Student: The target is CopZ, a copper chaperone from an unclassified Chloroflexota bacterium. Its site spans helices, strands and their connecting loops, and the binder is an antibody Fv.

Target: MSATSPTEETVRFPVRGMTCGSCVNRIMRAVGRIDGVTKVRVDLVGETTTVRREPALVSNAVLAAAVAEAGYDADLDAAEVIARGVDRSLLDRILGRS

Starting design: VH: QVQLVQSGAEVKKPGSSVKVSCKASGGSLRFSPISWVRQAPGQGLEWMGWILPVSGKTNYAQKFQGRVIITADESSNTAYMELNSLKSEDTAVYYCAKPHRESDEAGEYRPYNSGLIWGQGTMVTVSS VL: DIVLTQTPLSLPVSLGDQASISCRSSQSLVDSDGDNNLHWYLQKPGQSPKLLIYKASNRASGVPDRFSGSGSGTDFTLKISRVEAEDLGVYFCSQSDPAIIYTFGAGTKLELK

The two are predicted to dock like this:
Amino acid sequence: MSATSPTEETVRFPVRGMTCGSCVNRIMRAVGRIDGVTKVRVDLVGETTTVRREPALVSNAVLAAAVAEAGYDADLDAAEVIARGVDRSLLDRILGRS
Amino acid sequence: QVQLVQSGAEVKKPGSSVKVSCKASGGSLRFSPISWVRQAPGQGLEWMGWILPVSGKTNYAQKFQGRVIITADESSNTAYMELNSLKSEDTAVYYCAKPHRESDEAGEYRPYNSGLIWGQGTMVTVSS
Amino acid sequence: DIVLTQTPLSLPVSLGDQASISCRSSQSLVDSDGDNNLHWYLQKPGQSPKLLIYKASNRASGVPDRFSGSGSGTDFTLKISRVEAEDLGVYFCSQSDPAIIYTFGAGTKLELK
Repeated sequence: MSATSPTEETVRFPVRGMTCGSCVNRIMRAVGRIDGVTKVRVDLVGETTTVRREPALVSNAVLAAAVAEAGYDADLDAAEVIARGVDRSLLDRILGRS
Repeated sequence: QVQLVQSGAEVKKPGSSVKVSCKASGGSLRFSPISWVRQAPGQGLEWMGWILPVSGKTNYAQKFQGRVIITADESSNTAYMELNSLKSEDTAVYYCAKPHRESDEAGEYRPYNSGLIWGQGTMVTVSS
Repeated sequence: DIVLTQTPLSLPVSLGDQASISCRSSQSLVDSDGDNNLHWYLQKPGQSPKLLIYKASNRASGVPDRFSGSGSGTDFTLKISRVEAEDLGVYFCSQSDPAIIYTFGAGTKLELK
């Protein structure tokens, strides 16, 4: 097993104001420019953004600031951590994702 | 393309302090950790620490804890490194550096660091 | 902390030679996406380092194809198929930790015989 980041987290949170496909690109770029972000997924229909991040660099406040600067409203009070830095194959089996 | 331009060379006496600036153009420093790395004559590269300008959070290498202060001014897009209580062994070229980020274009955006963008370096000479 | 060990420290060559430089890491450099976070730089006298190879094997923009990187995990190699005068200088490997702590190899001086 190769080394993993034990502190890396995947967080999902609602984002208001996403009404079109160009919103997806704006949010992805705004969040992706933050150093310590390693994956961004925007769900236009579900009105959420999912971010894999290093929490030492990328707090919820930093995420909120980046989304706000792009013109959208991130509800980080409703954020949930959906994965932590563990062996992804083991985590997938635990969560029933394999 | 982001460019990092540093302040000019300095000659300092032992016991004094130096503050080196690093101004970015062509892009914002706001969401990037800005690192300082030094290189003594004939020696390798030594990471000193970074600042994340958006939050002001810093991380210093243990060797420099207590002597280095890294700051950033977002309005001028400039980072600073101050090294206190200078000794002759602090004679070095001091570089600022920031990650260059890229991403693949698949349906999931996956940014990654593609190495460092470096300033031109600032020679600091500490002599009596 | 991660330690990067480069060999050789000095590599005398003739123009047109092949050159090979090794970098070994005390820990695996593979991230959660399977990418190797190992980068190669060239530093010419009086200049800052310039990026050559990122993520073990990807050439940076403008870098000639005579430069190639390979390896994974802990063992990495930079190769130059035909050394030119502009390639002379010091080559460093570097890694970036997820917490943005940078480690550098000691360098390999590529110089004329």

How should I read the comparisons?

Tutor: Every structure and outcome here comes from computation, not from measurement. Numbering is sequential along each chain shown, rather than following an antibody scheme. Binder residues are marked heavy or light, and all others belong to the target.

Student: How does heavy p.Leu52Ile + heavy p.Arg110Pro change affinity for the target?

Tutor: It is predicted to lower it. Heavy Leu52 in CDR-H2 only grazes Leu57, while heavy Arg110 in CDR-H3 sits near the similarly charged Lys39. Removing that repulsion sounds helpful, but the variant has no reliable pose. Proline may distort the loop, though either swap could be responsible.

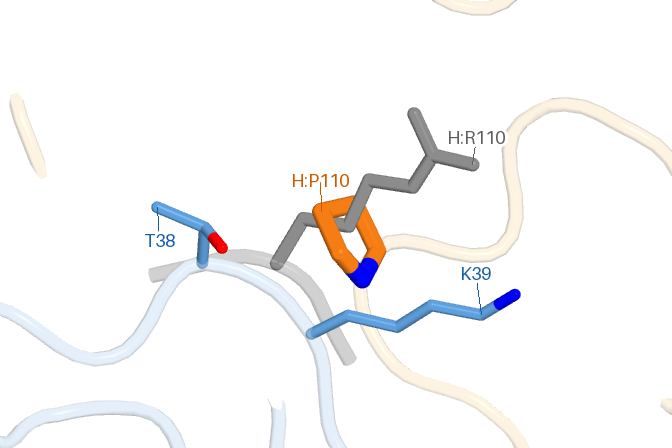
Heavy p.Arg110Pro is shown near target Thr38 and Lys39, with the old side chain gray, the new one orange and target residues blue. Here and below, any dashes link polar atoms that lie close in one sampled model; the text follows the consensus of the predictions, so the two can differ.

Student: Is heavy p.Lys57Val + light p.Ser28Met a gain-of-affinity pair?

Tutor: No, predicted affinity is about unchanged, so the starting design stays. Heavy Lys57 in CDR-H2 hydrogen-bonds to the Ala56 backbone, and light Ser28 in CDR-L1 brushes Ser2 and Ala3. Neither replacement holds a lasting contact, which suggests these interactions contribute little.

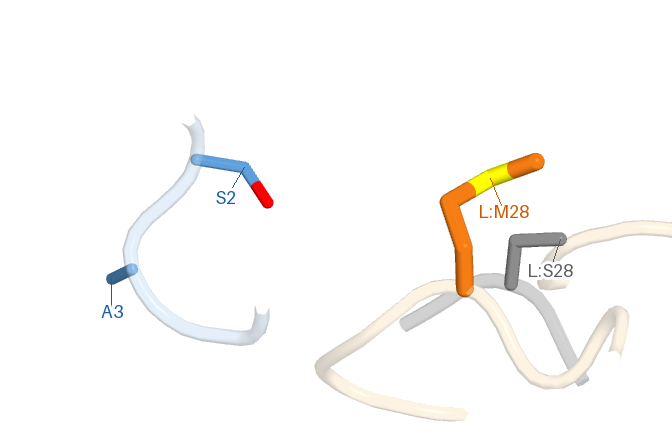
Light p.Ser28Met is shown with target Ser2 and Ala3.

Student: What is the net effect on binding of heavy p.Arg101Lys?

Tutor: A large predicted loss. Heavy Arg101 in CDR-H3 forms a salt bridge with Asp35, lies against Arg33 through Asp35, and hydrogen-bonds to the backbones of Gly32 and Val37. Lysine keeps the charge, yet its placement is uncertain. In these surroundings, arginine's broad, branched tip may be needed to reach several partners at once.

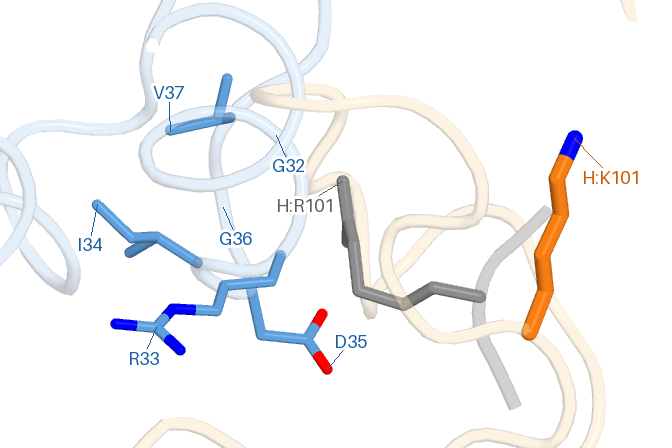
Heavy p.Arg101Lys is overlaid on the earlier pose beside target Gly32 through Val37.

Student: If we introduce light p.Asp33Glu + light p.Ile100Leu, should we expect improvement?

Tutor: No, expect a steep decline. Light Asp33 in CDR-L1 forms a salt bridge with Arg52, and light Ile100 in CDR-L3 rests on Leu57. Both swaps preserve the chemistry, but no dependable complex emerges. The acid's reach or the hydrophobic side chain's branching may matter.

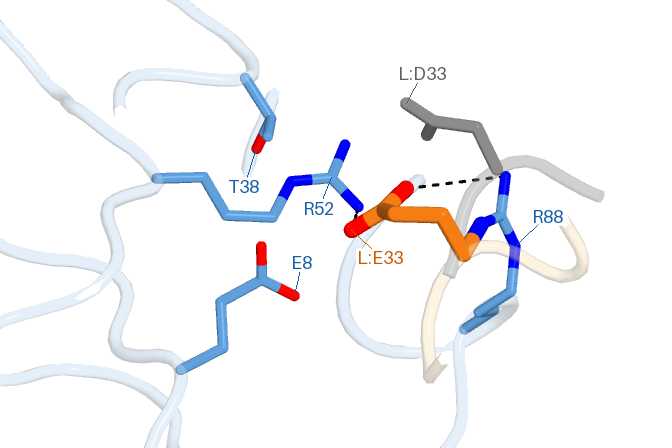
Light p.Asp33Glu is shown with target Glu8, Thr38, Arg52 and Arg88.

Student: Where does light p.Asp33Trp + light p.Ile100Ala land relative to the best design so far?

Tutor: Far below it in the predictions. Tryptophan removes the charge that pairs with Arg52, and alanine leaves little side chain to cover Leu57. Either loss could hurt, and the variant has no trustworthy pose to examine.

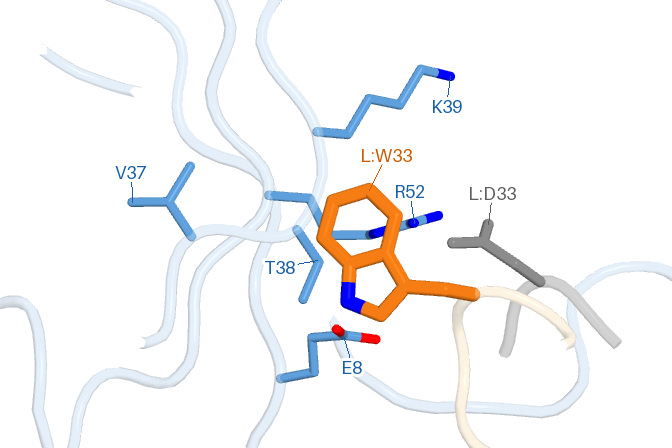
Light p.Asp33Trp is overlaid on the earlier pose near target Thr38, Lys39 and Arg52.

Student: Is the heavy p.Phe31Thr + light p.Asp33Asn variant a stronger binder?

Tutor: No, it is predicted to be much weaker. Heavy Phe31 in CDR-H1 nestles among Arg33, Ile34, Val62, Ala66 and Glu69, a space threonine is probably too small to fill. Asparagine, meanwhile, neutralizes the partner of Arg52. The variant finds no convincing placement, and the two effects cannot be separated.

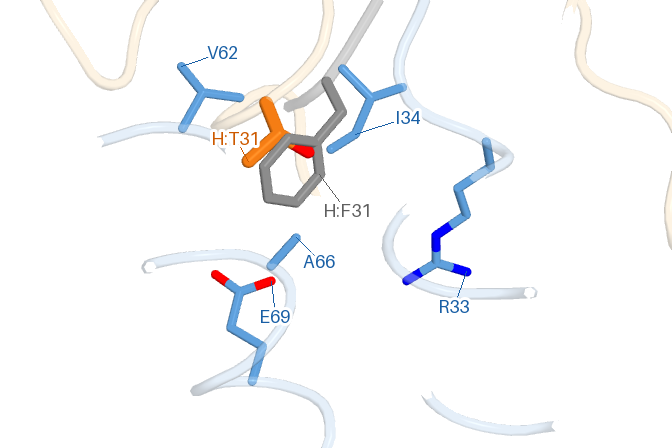
Heavy p.Phe31Thr is shown among target Arg33, Ile34, Val62, Ala66 and Glu69.

Student: How does heavy p.Val54Ile + heavy p.Asn113Tyr change affinity?

Tutor: It lowers predicted affinity sharply. Heavy Val54 in CDR-H2 touches Val62, and heavy Asn113 in CDR-H3 hydrogen-bonds to Asp35. Both replacements are larger, so crowding in this design is possible, but without a reliable pose the contacts cannot explain the result.

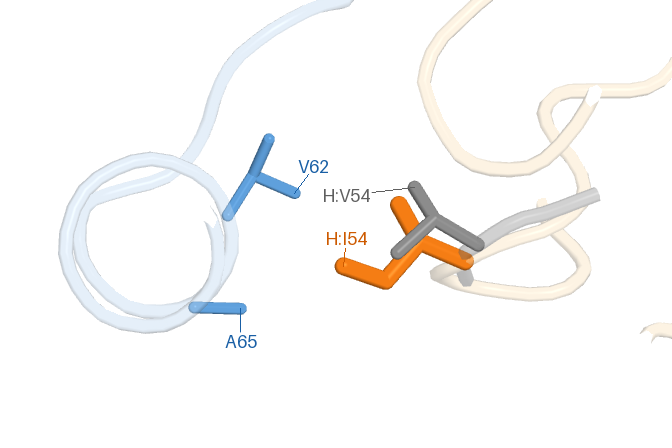
Heavy p.Val54Ile is shown beside target Val62 and Ala65.

Student: Is heavy p.Pro99Ala + heavy p.Tyr109Leu a gain-of-affinity pair?

Tutor: No, it greatly reduces predicted affinity. Both positions lie in CDR-H3. Heavy Pro99 leans on Asp35, while heavy Tyr109 covers Met28, Gly32 and Val40 and shares a backbone hydrogen bond with Val40. The new contacts are uncertain, but losing proline's rigidity or tyrosine's flat ring could unsettle the loop.

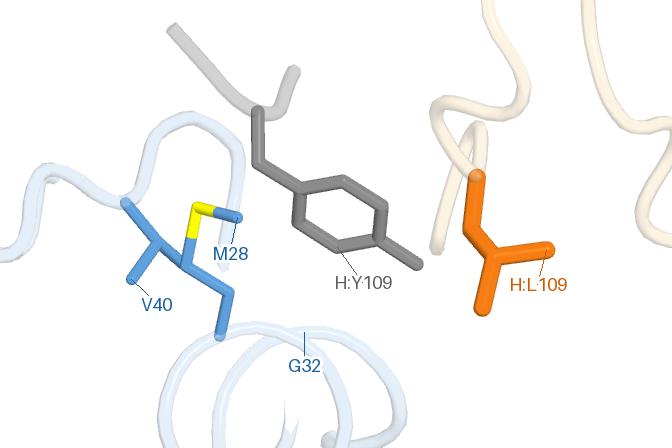
Heavy p.Tyr109Leu is overlaid on the earlier pose with target Met28, Gly32 and Val40.

Student: What is the net effect of heavy p.Tyr109Leu alone?

Tutor: A net loss in predicted binding, again without a settled pose. Leucine probably covers the surface around Met28 and Gly32 less well than a ring does. The drop is milder than for the pair, suggesting that heavy p.Pro99Ala adds harm there.

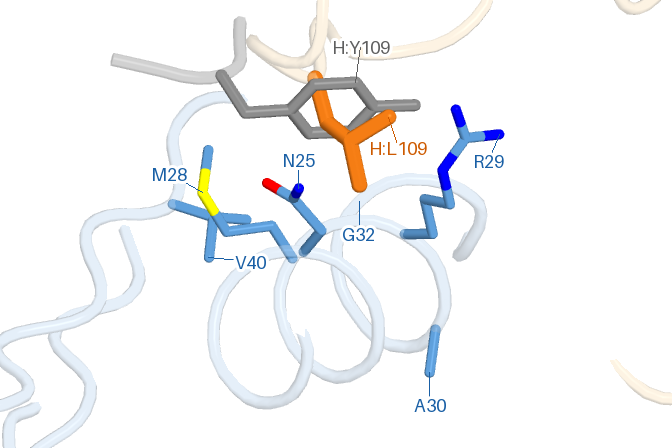
Heavy p.Tyr109Leu is shown near target Met28, Arg29, Gly32 and Val40.

Student: If we introduce heavy p.Ser32His + light p.Ile100Phe, should we expect improvement?

Tutor: Yes, improvement is expected, and both swaps carry forward. Heavy Ser32 in CDR-H1 hardly reaches Asp35, whereas histidine presses against it and forms a hydrogen bond. Light Phe100 keeps the Leu57 contact and extends over Asp35 and Gly36. Both plausibly fill space around this target loop, although heavy Arg101 loses some packing and heavy Lys57 its hydrogen bond.

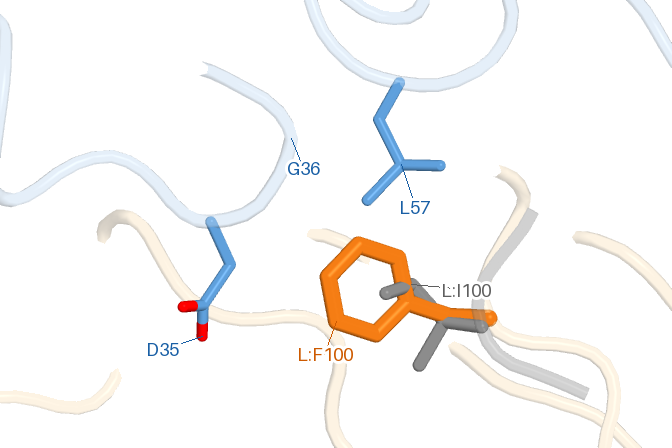
Light p.Ile100Phe is shown with target Asp35, Gly36 and Leu57.

Student: Where does heavy p.Arg101Gln + light p.Asp97Glu land relative to the best design so far?

Tutor: Far below it, by prediction. Glutamine can donate hydrogen bonds but cannot replace the salt bridge from heavy Arg101 to Asp35. Light Asp97 in CDR-L3 has no stable target contact, so the lost positive charge is the likelier cause, though it is not isolated and the new pose is unreliable.

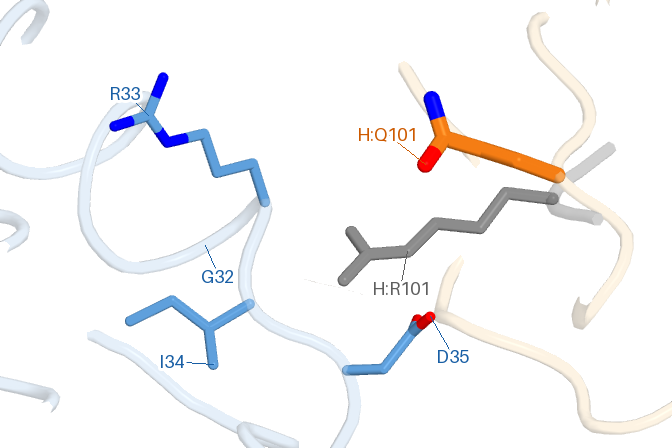
Heavy p.Arg101Gln is overlaid on the earlier pose beside target Gly32 through Asp35.

Student: Is the heavy p.Pro111Ile + light p.Pro98Ser variant a stronger binder?

Tutor: Yes, it is predicted to be stronger, and both swaps stay. Heavy Pro111 in CDR-H3 simply rests on Thr38. Isoleucine also reaches Gly32 and makes a backbone hydrogen bond with Thr38, plausibly using the amide hydrogen that proline lacks. Heavy Tyr109 gains a backbone bond with Val40 too. In CDR-L3, light Ser98 turns proline's packing against Glu54 into a hydrogen bond and touches Glu8. Either swap may drive the gain.

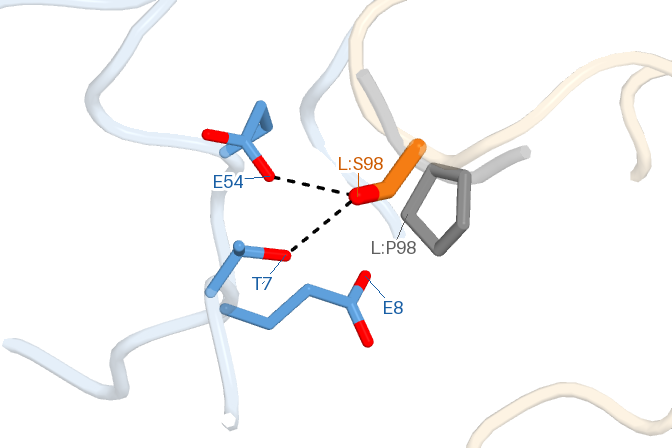
Light p.Pro98Ser is shown with target Thr7, Glu8 and Glu54.

Student: How does heavy p.Tyr109Phe + light p.Asp33Trp change affinity?

Tutor: Predicted affinity falls steeply. Heavy Phe109 still covers Met28 and Gly32, but its backbone bond with Val40 disappears, as does the one from heavy Ile111 to Thr38. Light Trp33 lies against Lys39 and Arg52 without a salt bridge. Packing seems a poor substitute for these polar links, whichever swap matters more.

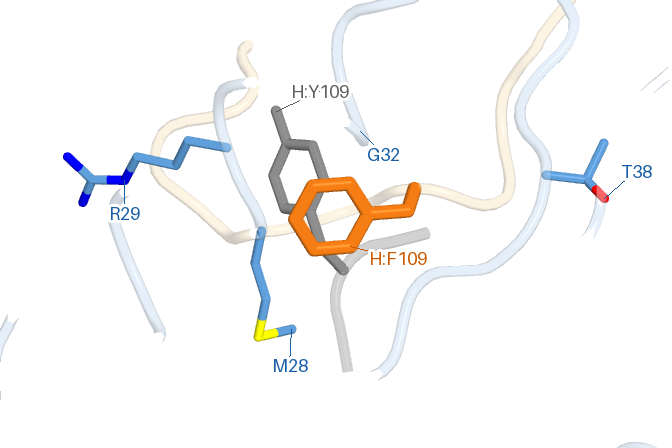
Heavy p.Tyr109Phe is shown near target Met28, Arg29, Gly32 and Thr38, with the old binder overlaid on the new pose.

Student: Is heavy p.Asn113Tyr alone a gain-of-affinity swap?

Tutor: Yes, predicted affinity improves, and it is kept. By now heavy Asn113 has no persistent target contact. Tyrosine lies against Asp35 and hydrogen-bonds to the backbones of Gly36 and Val37, so its reach and hydroxyl seem to suit this loop. The earlier loss may reflect the accompanying heavy p.Val54Ile or the different surroundings.

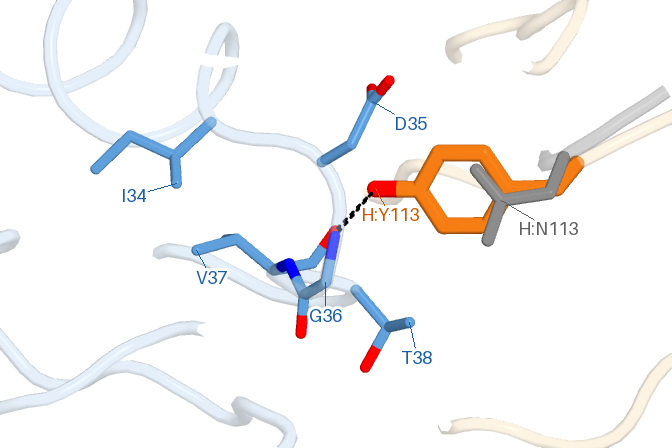
Heavy p.Asn113Tyr is shown beside target Ile34 through Thr38.

Student: What is the net effect of heavy p.Pro33Val + heavy p.Arg101Lys?

Tutor: A net gain in predicted binding, making this the best design so far. Heavy Val33 in CDR-H1 retains proline's contacts with Asp35 and Leu57, and its backbone now hydrogen-bonds to Asp35. Heavy Lys101 preserves the Asp35 salt bridge and the bond to the Gly32 backbone, adding one to the Arg33 backbone. Lysine hurts in the starting design, so perhaps the added contacts nearby now make it sufficient. Whether it helps by itself is unknown.

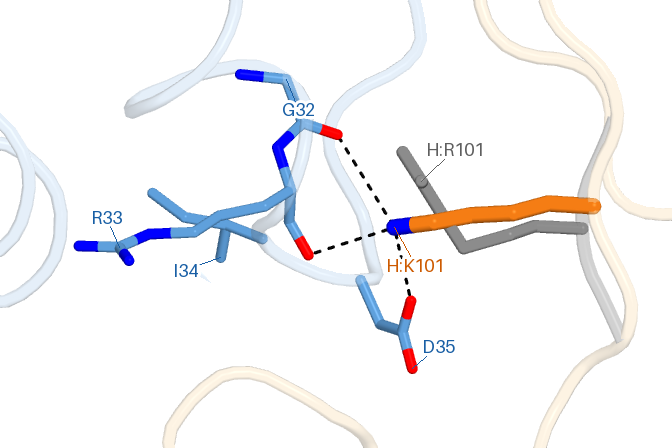
Heavy p.Arg101Lys is shown with target Gly32 through Asp35.

Student: If we introduce heavy p.Ile111Pro + light p.Phe100Ile, should we expect improvement?

Tutor: No, expect a large decline. Both swaps restore starting residues. Heavy Pro111 still touches Thr38 but gives up the backbone bond and the contacts with Gly32 and Val37. Light Ile100 touches Glu54 and Leu57 but leaves Asp35 and Gly36. Heavy Phe31 also loses Val62 and Glu69 while gaining Ala65, suggesting a wider shift in fit.

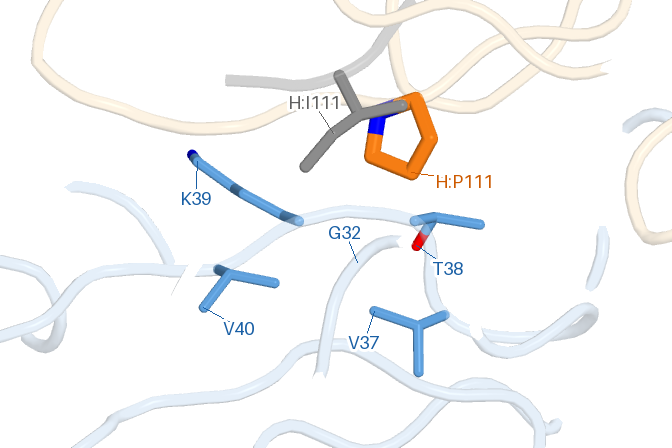
Heavy p.Ile111Pro is shown with target Gly32 and Val37 through Val40.

Student: Which design is best overall?

Tutor: The one combining heavy p.Ser32His + p.Pro33Val + p.Arg101Lys + p.Pro111Ile + p.Asn113Tyr with light p.Pro98Ser + p.Ile100Phe. It is predicted to be far better than the start, with a confidently modelled interface.

Final design: VH: QVQLVQSGAEVKKPGSSVKVSCKASGGSLRFHVISWVRQAPGQGLEWMGWILPVSGKTNYAQKFQGRVIITADESSNTAYMELNSLKSEDTAVYYCAKPHKESDEAGEYRIYYSGLIWGQGTMVTVSS VL: DIVLTQTPLSLPVSLGDQASISCRSSQSLVDSDGDNNLHWYLQKPGQSPKLLIYKASNRASGVPDRFSGSGSGTDFTLKISRVEAEDLGVYFCSQSDSAFIYTFGAGTKLELK

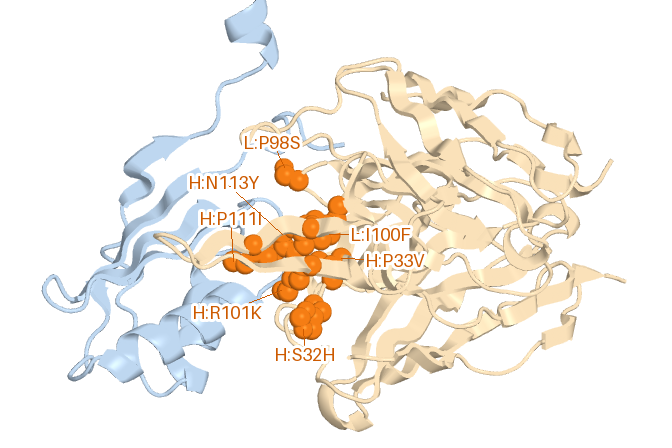
The final complex shows the target in pale blue and the binder in pale orange, with side chains that differ from the start as orange spheres.

Student: What does this target want from a binder?

Tutor: The predictions favor surrounding its Asp35 loop, with a positive charge at heavy 101, tyrosine at heavy 113, histidine at heavy 32 and an aromatic ring at light 100. They also favor hydrophobic residues with backbones free to hydrogen-bond at heavy 33 and heavy 111, and a small polar residue at light 98. Among the gains, only heavy Tyr113 is isolated by a single swap.

Around that center, they favor keeping heavy Phe31 against Val62 and Ala66, heavy Tyr109 over Met28 and Gly32, and light Asp33 opposite Arg52. Every variant replacing that aspartate fares much worse, though each carries a second swap. They argue against shrinking those rings, neutralizing the partners of Asp35 or Arg52, or placing proline at heavy 110 or heavy 111. Even a conservative swap needs caution, since lysine at heavy 101 is tolerated in one setting and costly in another.